Side-chain substitutions in a minibinder against a GGDEF domain-containing protein

The target is a GGDEF domain-containing protein from Geodermatophilaceae.

Target sequence: MGGTVRREDQAARADNRCMTSLLTETATTVPATLDTGLLPGPTELHARLTARLLEAGTRPGALVVVGLLRRDTGWPLAGSAITTVTALLAGALRGDDWLAREDHTEFAVLADGAPADADVLAARLAGVVTGAVTGIHACAGVVTLETGMTAHEAERRAVLCLDAARHRGPNTVVHYRGTR

Starting binder sequence: MTKDERQERKSRKALAFIRAVNAEPGGALTPDQLAGVVSYLAFLREHFPDLFETSPDIAEVRRLHAEGAAR

Predicted structure:
Amino acid sequence: MGGTVRREDQAARADNRCMTSLLTETATTVPATLDTGLLPGPTELHARLTARLLEAGTRPGALVVVGLLRRDTGWPLAGSAITTVTALLAGALRGDDWLAREDHTEFAVLADGAPADADVLAARLAGVVTGAVTGIHACAGVVTLETGMTAHEAERRAVLCLDAARHRGPNTVVHYRGTR
Amino acid sequence: MTKDERQERKSRKALAFIRAVNAEPGGALTPDQLAGVVSYLAFLREHFPDLFETSPDIAEVRRLHAEGAAR
Repeated sequence: MGGTVRREDQAARADNRCMTSLLTETATTVPATLDTGLLPGPTELHARLTARLLEAGTRPGALVVVGLLRRDTGWPLAGSAITTVTALLAGALRGDDWLAREDHTEFAVLADGAPADADVLAARLAGVVTGAVTGIHACAGVVTLETGMTAHEAERRAVLCLDAARHRGPNTVVHYRGTR
Repeated sequence: MTKDERQERKSRKALAFIRAVNAEPGGALTPDQLAGVVSYLAFLREHFPDLFETSPDIAEVRRLHAEGAAR
């Protein structure tokens, strides 16, 4: 019985040694529709990106946001489709890449490497989704991480690029053109 | 606009979608559409729990989903 490792934070986000809010807040426990609940969500993405940006000056990297396009623009998107897309994206990542949910139909990847590596990754991610799930296409926005950039600014730029990519059509990748 | 405000707008869009389907002759959400609503609600419950519990529009989406699933 001894001491219970506690969750001062929730399990998915608790980076300390305490046990998970998981024991309580996951009492419903990942219903079938939460197969993608294994991915970090928007709050953890923001925290992870904030920490990653502190290293931007010594470790080149990028934020890639992949957004799904439905052919009929109908909403909502079924959990089975989200699960399938998650598996396709995860299978296309390298071991150092980190995958999270940006929104219901948007995924974020933190990747190390040069800007051109991020473009190749983004094209691959959009490509594996497009055509693998009937009626669903993907686009991506790419932002090179820079010293002094906040997580909010990186996310804003990535979403702006994703929006531009969506307007251009399926399987499009747009990389944020940096200013100073 | 806050993240919560953006999600409330998305919830109104979901609500409008469900109502449009139900308004068609013989209209009812298909099993795929119901699964999509469940997926959206699960995302909100996980990542926007206060909004999930307090928003009137989300409450109506939850109610309409429960009615559609019971049929």

All structures and binding outcomes described here come from computation, not from experiment.

If E46R is introduced into the binder, the predicted verdict is impairment, and the starting design remains the incumbent. E46, in helix 2, has no stable contact with the target, yet the arginine mutant cannot be placed with confidence. The contacts do not explain the loss.

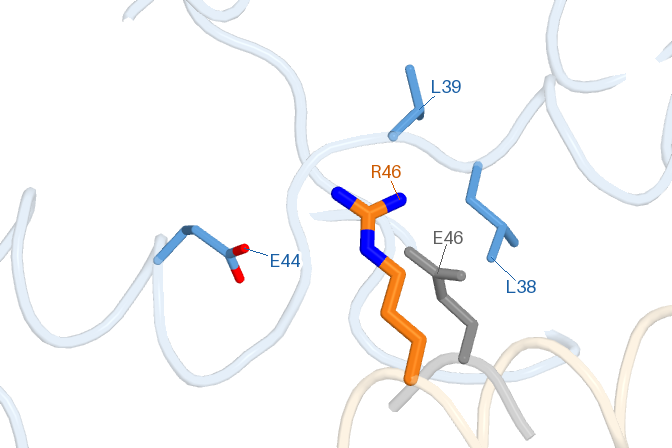
E46R near target L38, L39 and E44, with the old side chain in gray, the new one in orange and target residues in blue. Only one of the repeated predictions is pictured each time, with dashes for its possible hydrogen bonds; a bond that most other predictions lack is treated as absent in the text.

The K10I mutant is predicted to bind less tightly than the incumbent. K10, in helix 1, forms a salt bridge with target D103, whereas the mutant has no reliable binding mode. Isoleucine cannot pair with a carboxylate, which probably accounts for the decline.

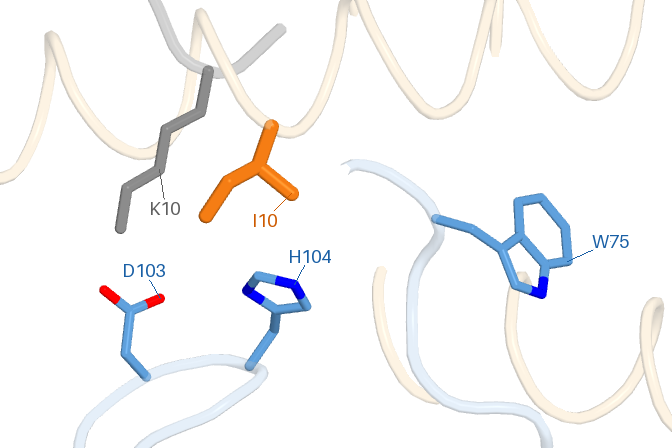
K10I with target W75, D103 and H104.

Relative to the incumbent, G36F weakens the modelled association. This helix 2 glycine only grazes target P76, L77 and A78, and the mutant's placement is uncertain. A phenyl ring may find no room where the helix passes so close to the target loop.

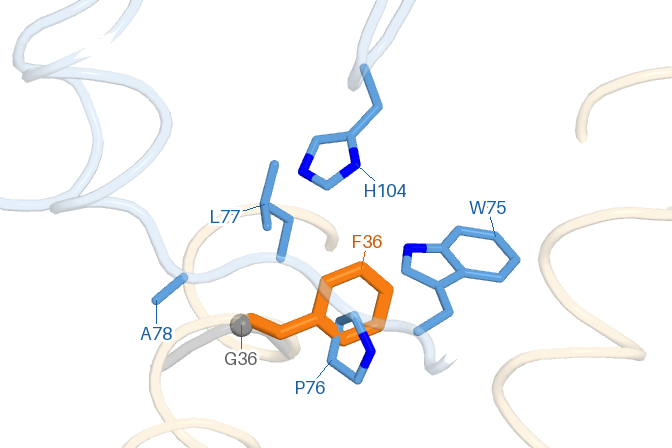
G36F, overlaid on the earlier pose, with target W75, P76, L77, A78 and H104.

Introducing R45D greatly decreases predicted affinity. R45, in helix 2, has no lasting partner on the target, and the mutant yields no credible complex. Charge reversal or aspartate's low helix propensity could matter, but the contacts offer no explanation.

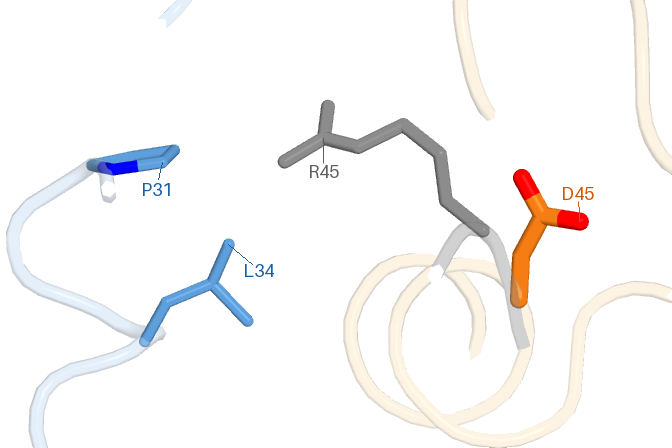
R45D, overlaid on the earlier pose, with target P31 and L34.

According to the structural model, V38A increases binding, and this mutant becomes the incumbent. Neither side chain at this helix 2 position steadily touches the target, but binder K10 gains a salt bridge with target E106. The benefit seems indirect, perhaps because alanine suits a helix better than β-branched valine does.

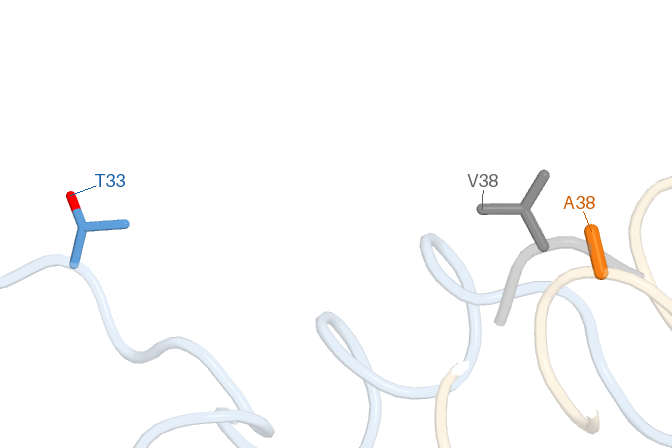
V38A with target T33.

With D32S, the expected result is severe impairment of binding. D32, in helix 2, forms a salt bridge with target R70, and the serine mutant finds no dependable orientation. A short, neutral hydroxyl side chain is presumably a poor substitute for that charge pairing.

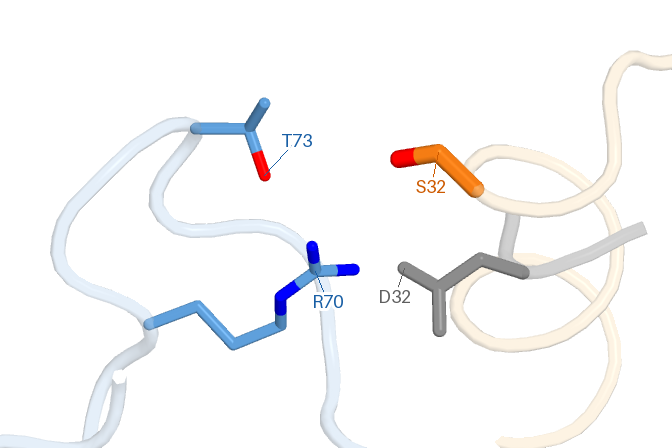
D32S, overlaid on the earlier pose, with target R70 and T73.

The complex with the R6N mutant is computed to be less tight than the incumbent's. In helix 1, R6 forms salt bridges with target E102, D103 and E106 and rests against V159, while asparagine only hydrogen-bonds to D103. The binder shifts, gaining contacts with target W75 and P76 but losing others, including the bridge from its D32 to target R70. The acidic patch appears to favor a long, positive side chain.

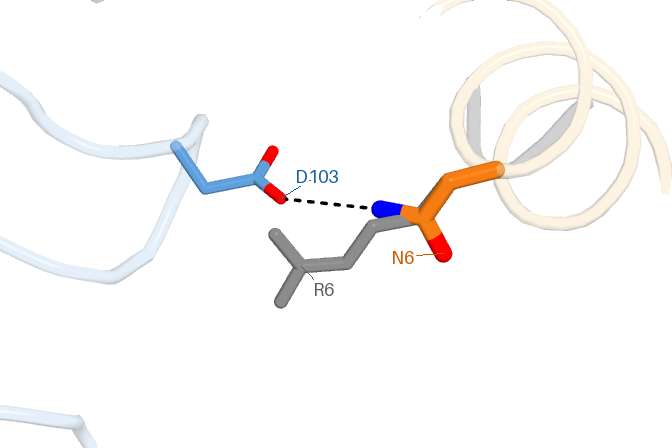
R6N with target D103, the old binder overlaid on the new pose.

Compared with the incumbent, Y40N sharply weakens the predicted association. Y40, in helix 2, lies against target P76 and H104 and makes a backbone hydrogen bond with the latter. The mutant cannot be reliably positioned, suggesting that a small amide cannot replace the broad aromatic surface.

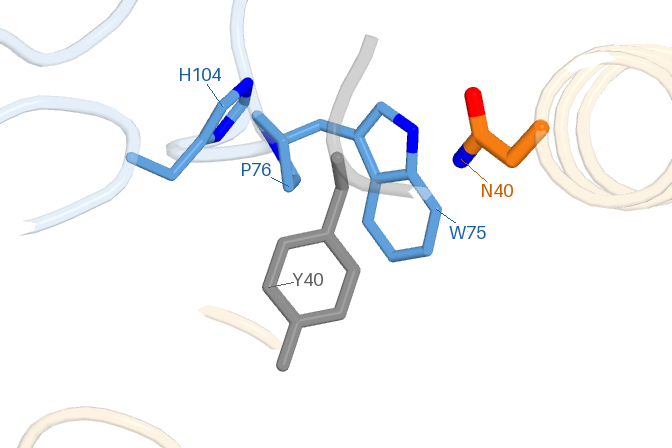
Y40N, overlaid on the earlier pose, with target W75, P76 and H104.

Introducing S39T greatly lowers the computed affinity. From helix 2, S39 hydrogen-bonds to target H104 and to the backbone of L77 and G79, while fitting against A78. Threonine keeps the hydroxyl, yet no convincing complex emerges. Its extra methyl group probably crowds the site or turns the hydroxyl away from its partners.

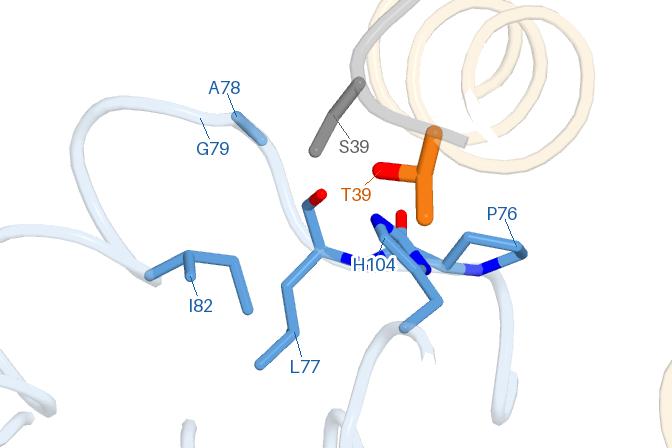
S39T, overlaid on the earlier pose, with target L77, A78, G79 and H104.

In the model, F17M greatly increases binding, and it joins V38A in the incumbent. Both side chains reach target W75 from helix 1. With methionine, binder L29 also meets W75 and binder A35 meets target A78, although the bridge from K10 to target E106 is lost. A flexible side chain may let the binder settle more closely around the tryptophan.

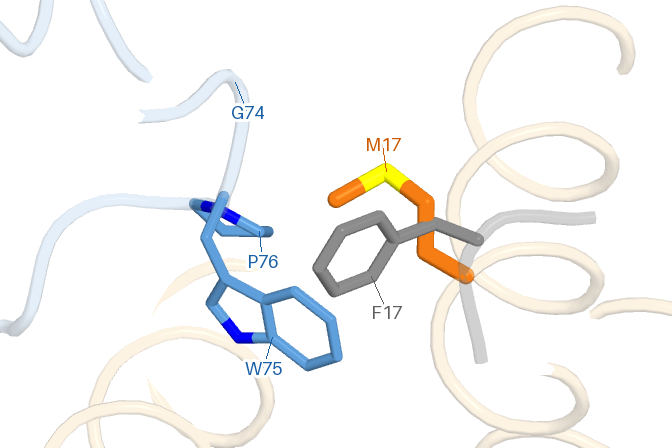
F17M with target G74, W75 and P76.

If E46R is introduced into this new incumbent, the predicted verdict is essentially no change, and the mutation is not kept. Glutamate brushes target G37, and arginine brushes G37 and L38. Such marginal contacts suggest that the earlier penalty depended on the surrounding design.

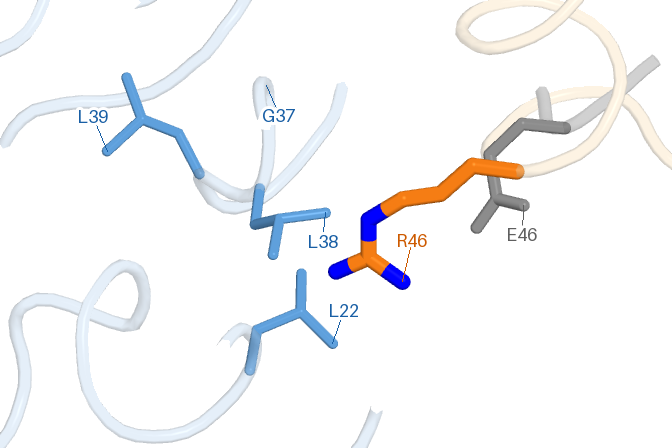
E46R with target L22, G37, L38 and L39.

The M17E mutant is expected to bind far less tightly than the incumbent. Glutamate still touches target W75 and adds a salt bridge with target R70, but the binder moves. Its K13 comes near the like-charged R70, its L29 leaves W75 for P76, and its R6 loses target E102. The new ion pair apparently cannot repay the disturbance to a nonpolar cluster.

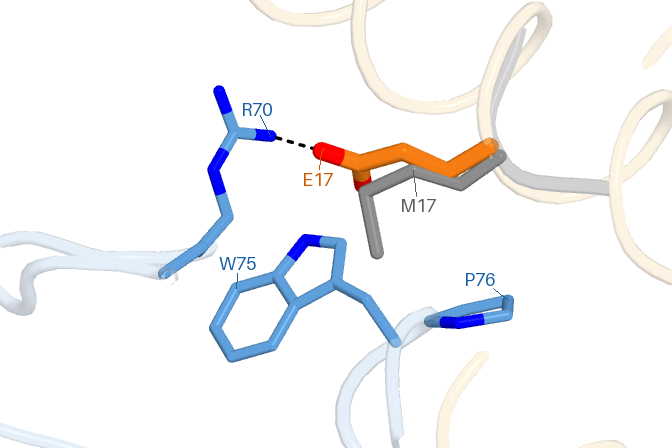
M17E with target R70, W75 and P76, the old binder overlaid on the new pose.

Relative to the incumbent, Q7R does not appreciably alter the modelled association and is set aside. Q7, in helix 1, hydrogen-bonds to target D103, whereas arginine forms a salt bridge there and a hydrogen bond to the E102 backbone. Among other changes, binder K10 regains target E106 while binder R6 loses E102, so gains and losses may cancel.

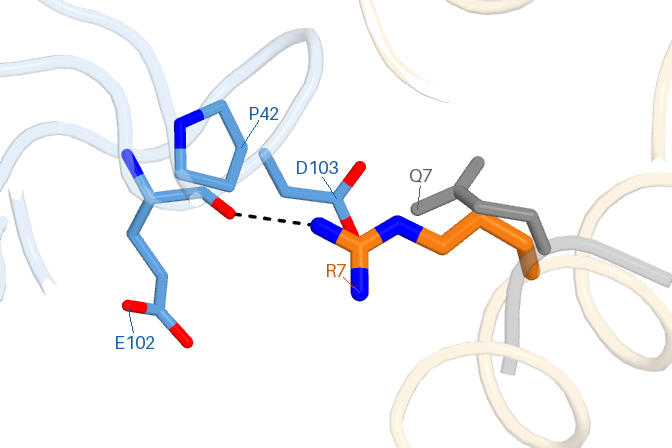
Q7R with target P42, E102 and D103.

Introducing V37L leaves predicted affinity about the same, so valine stays. V37, in helix 2, already contacts target W75, and leucine extends the contact to P76, while binder R6 picks up target V159. Either aliphatic side chain seems adequate here.

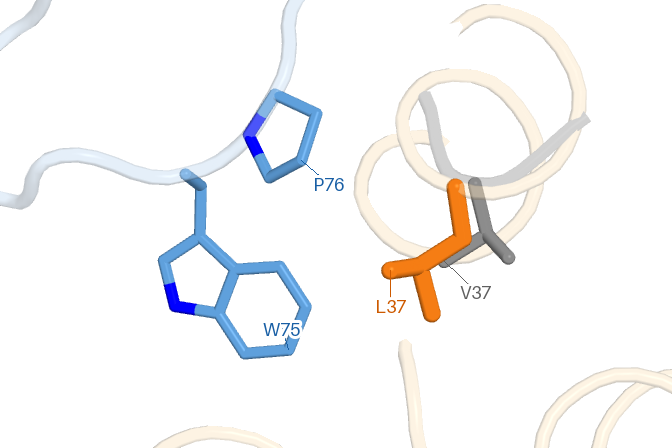
V37L with target W75 and P76.

According to the structural model, M17W greatly decreases binding. Tryptophan reaches target P76 as well as W75, but the binder is displaced, and its I18, L29 and Q33 all lose contact with W75. The bulky ring probably gains its own contact at its neighbors' expense.

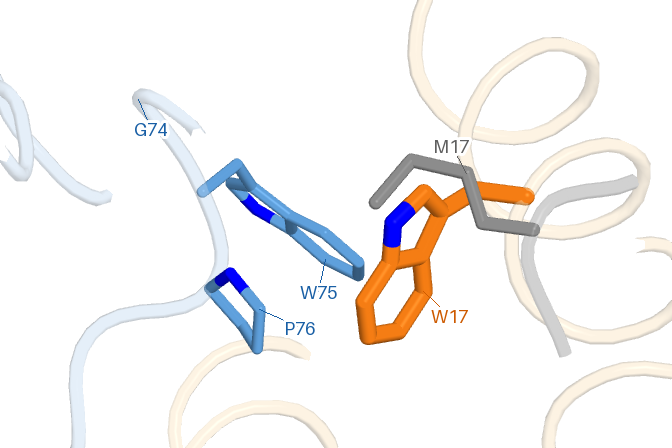
M17W with target G74, W75 and P76.

With A14L, the predicted verdict is improvement, and the mutation is carried forward. In the incumbent, A14 of helix 1 has no persistent target contact, whereas leucine lies against target W75 and P76. The added nonpolar packing seems to outweigh the loss of binder R6's bridge to target E102 and of binder K10's packing against target D103.

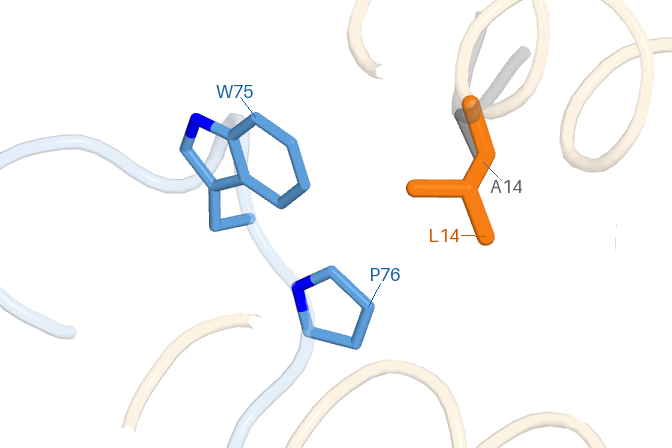
A14L with target W75 and P76.

The M17I mutant is predicted to bind less tightly than the incumbent and is not retained. Methionine now touches target G74 and W75, but isoleucine reaches only W75, and binder K3 loses its salt bridge with target E102. The shorter, β-branched side chain probably follows the target loop less well.

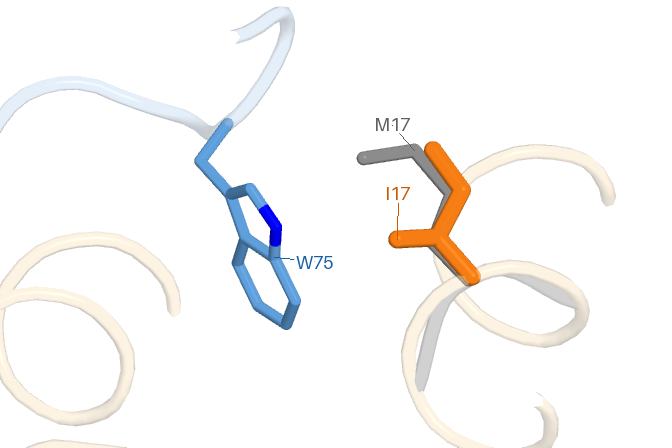
M17I with target W75, the old binder overlaid on the new pose.

The best design of the series is A14L/F17M/V38A. It is predicted to bind far better than the starting design, and its interface is modelled with confidence.

Final binder sequence: MTKDERQERKSRKLLAMIRAVNAEPGGALTPDQLAGVASYLAFLREHFPDLFETSPDIAEVRRLHAEGAAR

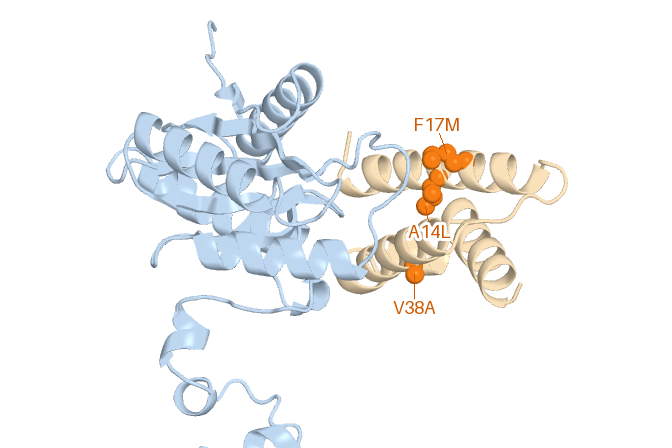
The final complex, with the target in pale blue, the binder in pale orange and the side chains that differ from the start as orange spheres.

The predictions favor a binder that surrounds target W75 and P76 with well-fitted, largely nonpolar side chains. Binder L14, M17, I18, V21, L29, Q33 and V37 all contact the tryptophan. Leucine is preferred to alanine at position 14, and position 37 accepts valine or leucine. At position 17, flexible, unbranched methionine outperforms the aromatic, acidic and β-branched alternatives tried.

Along binder helix 2, the models favor glycine at 36 beside the target loop, serine at 39 for hydrogen bonds to that loop and to target H104, and tyrosine at 40 against target P76 and H104. Alanine is preferred to valine at 38, despite making no steady contact. Binder F43 covers target R101, D103 and H104, and binder H47 and F48 meet target P42, although these positions are untested.

Charge complementarity completes the predicted preferences, with an acidic residue at binder position 32 facing target R70 and basic residues at 6 and 10 near the acidic patch around target D103. The changes to avoid are removing those charges, adding bulk at 36 or 39, replacing the ring at 40 with a small polar group, and placing aspartate at 45. An extra contact does not by itself improve predicted binding, particularly when it displaces the residues already gathered around target W75.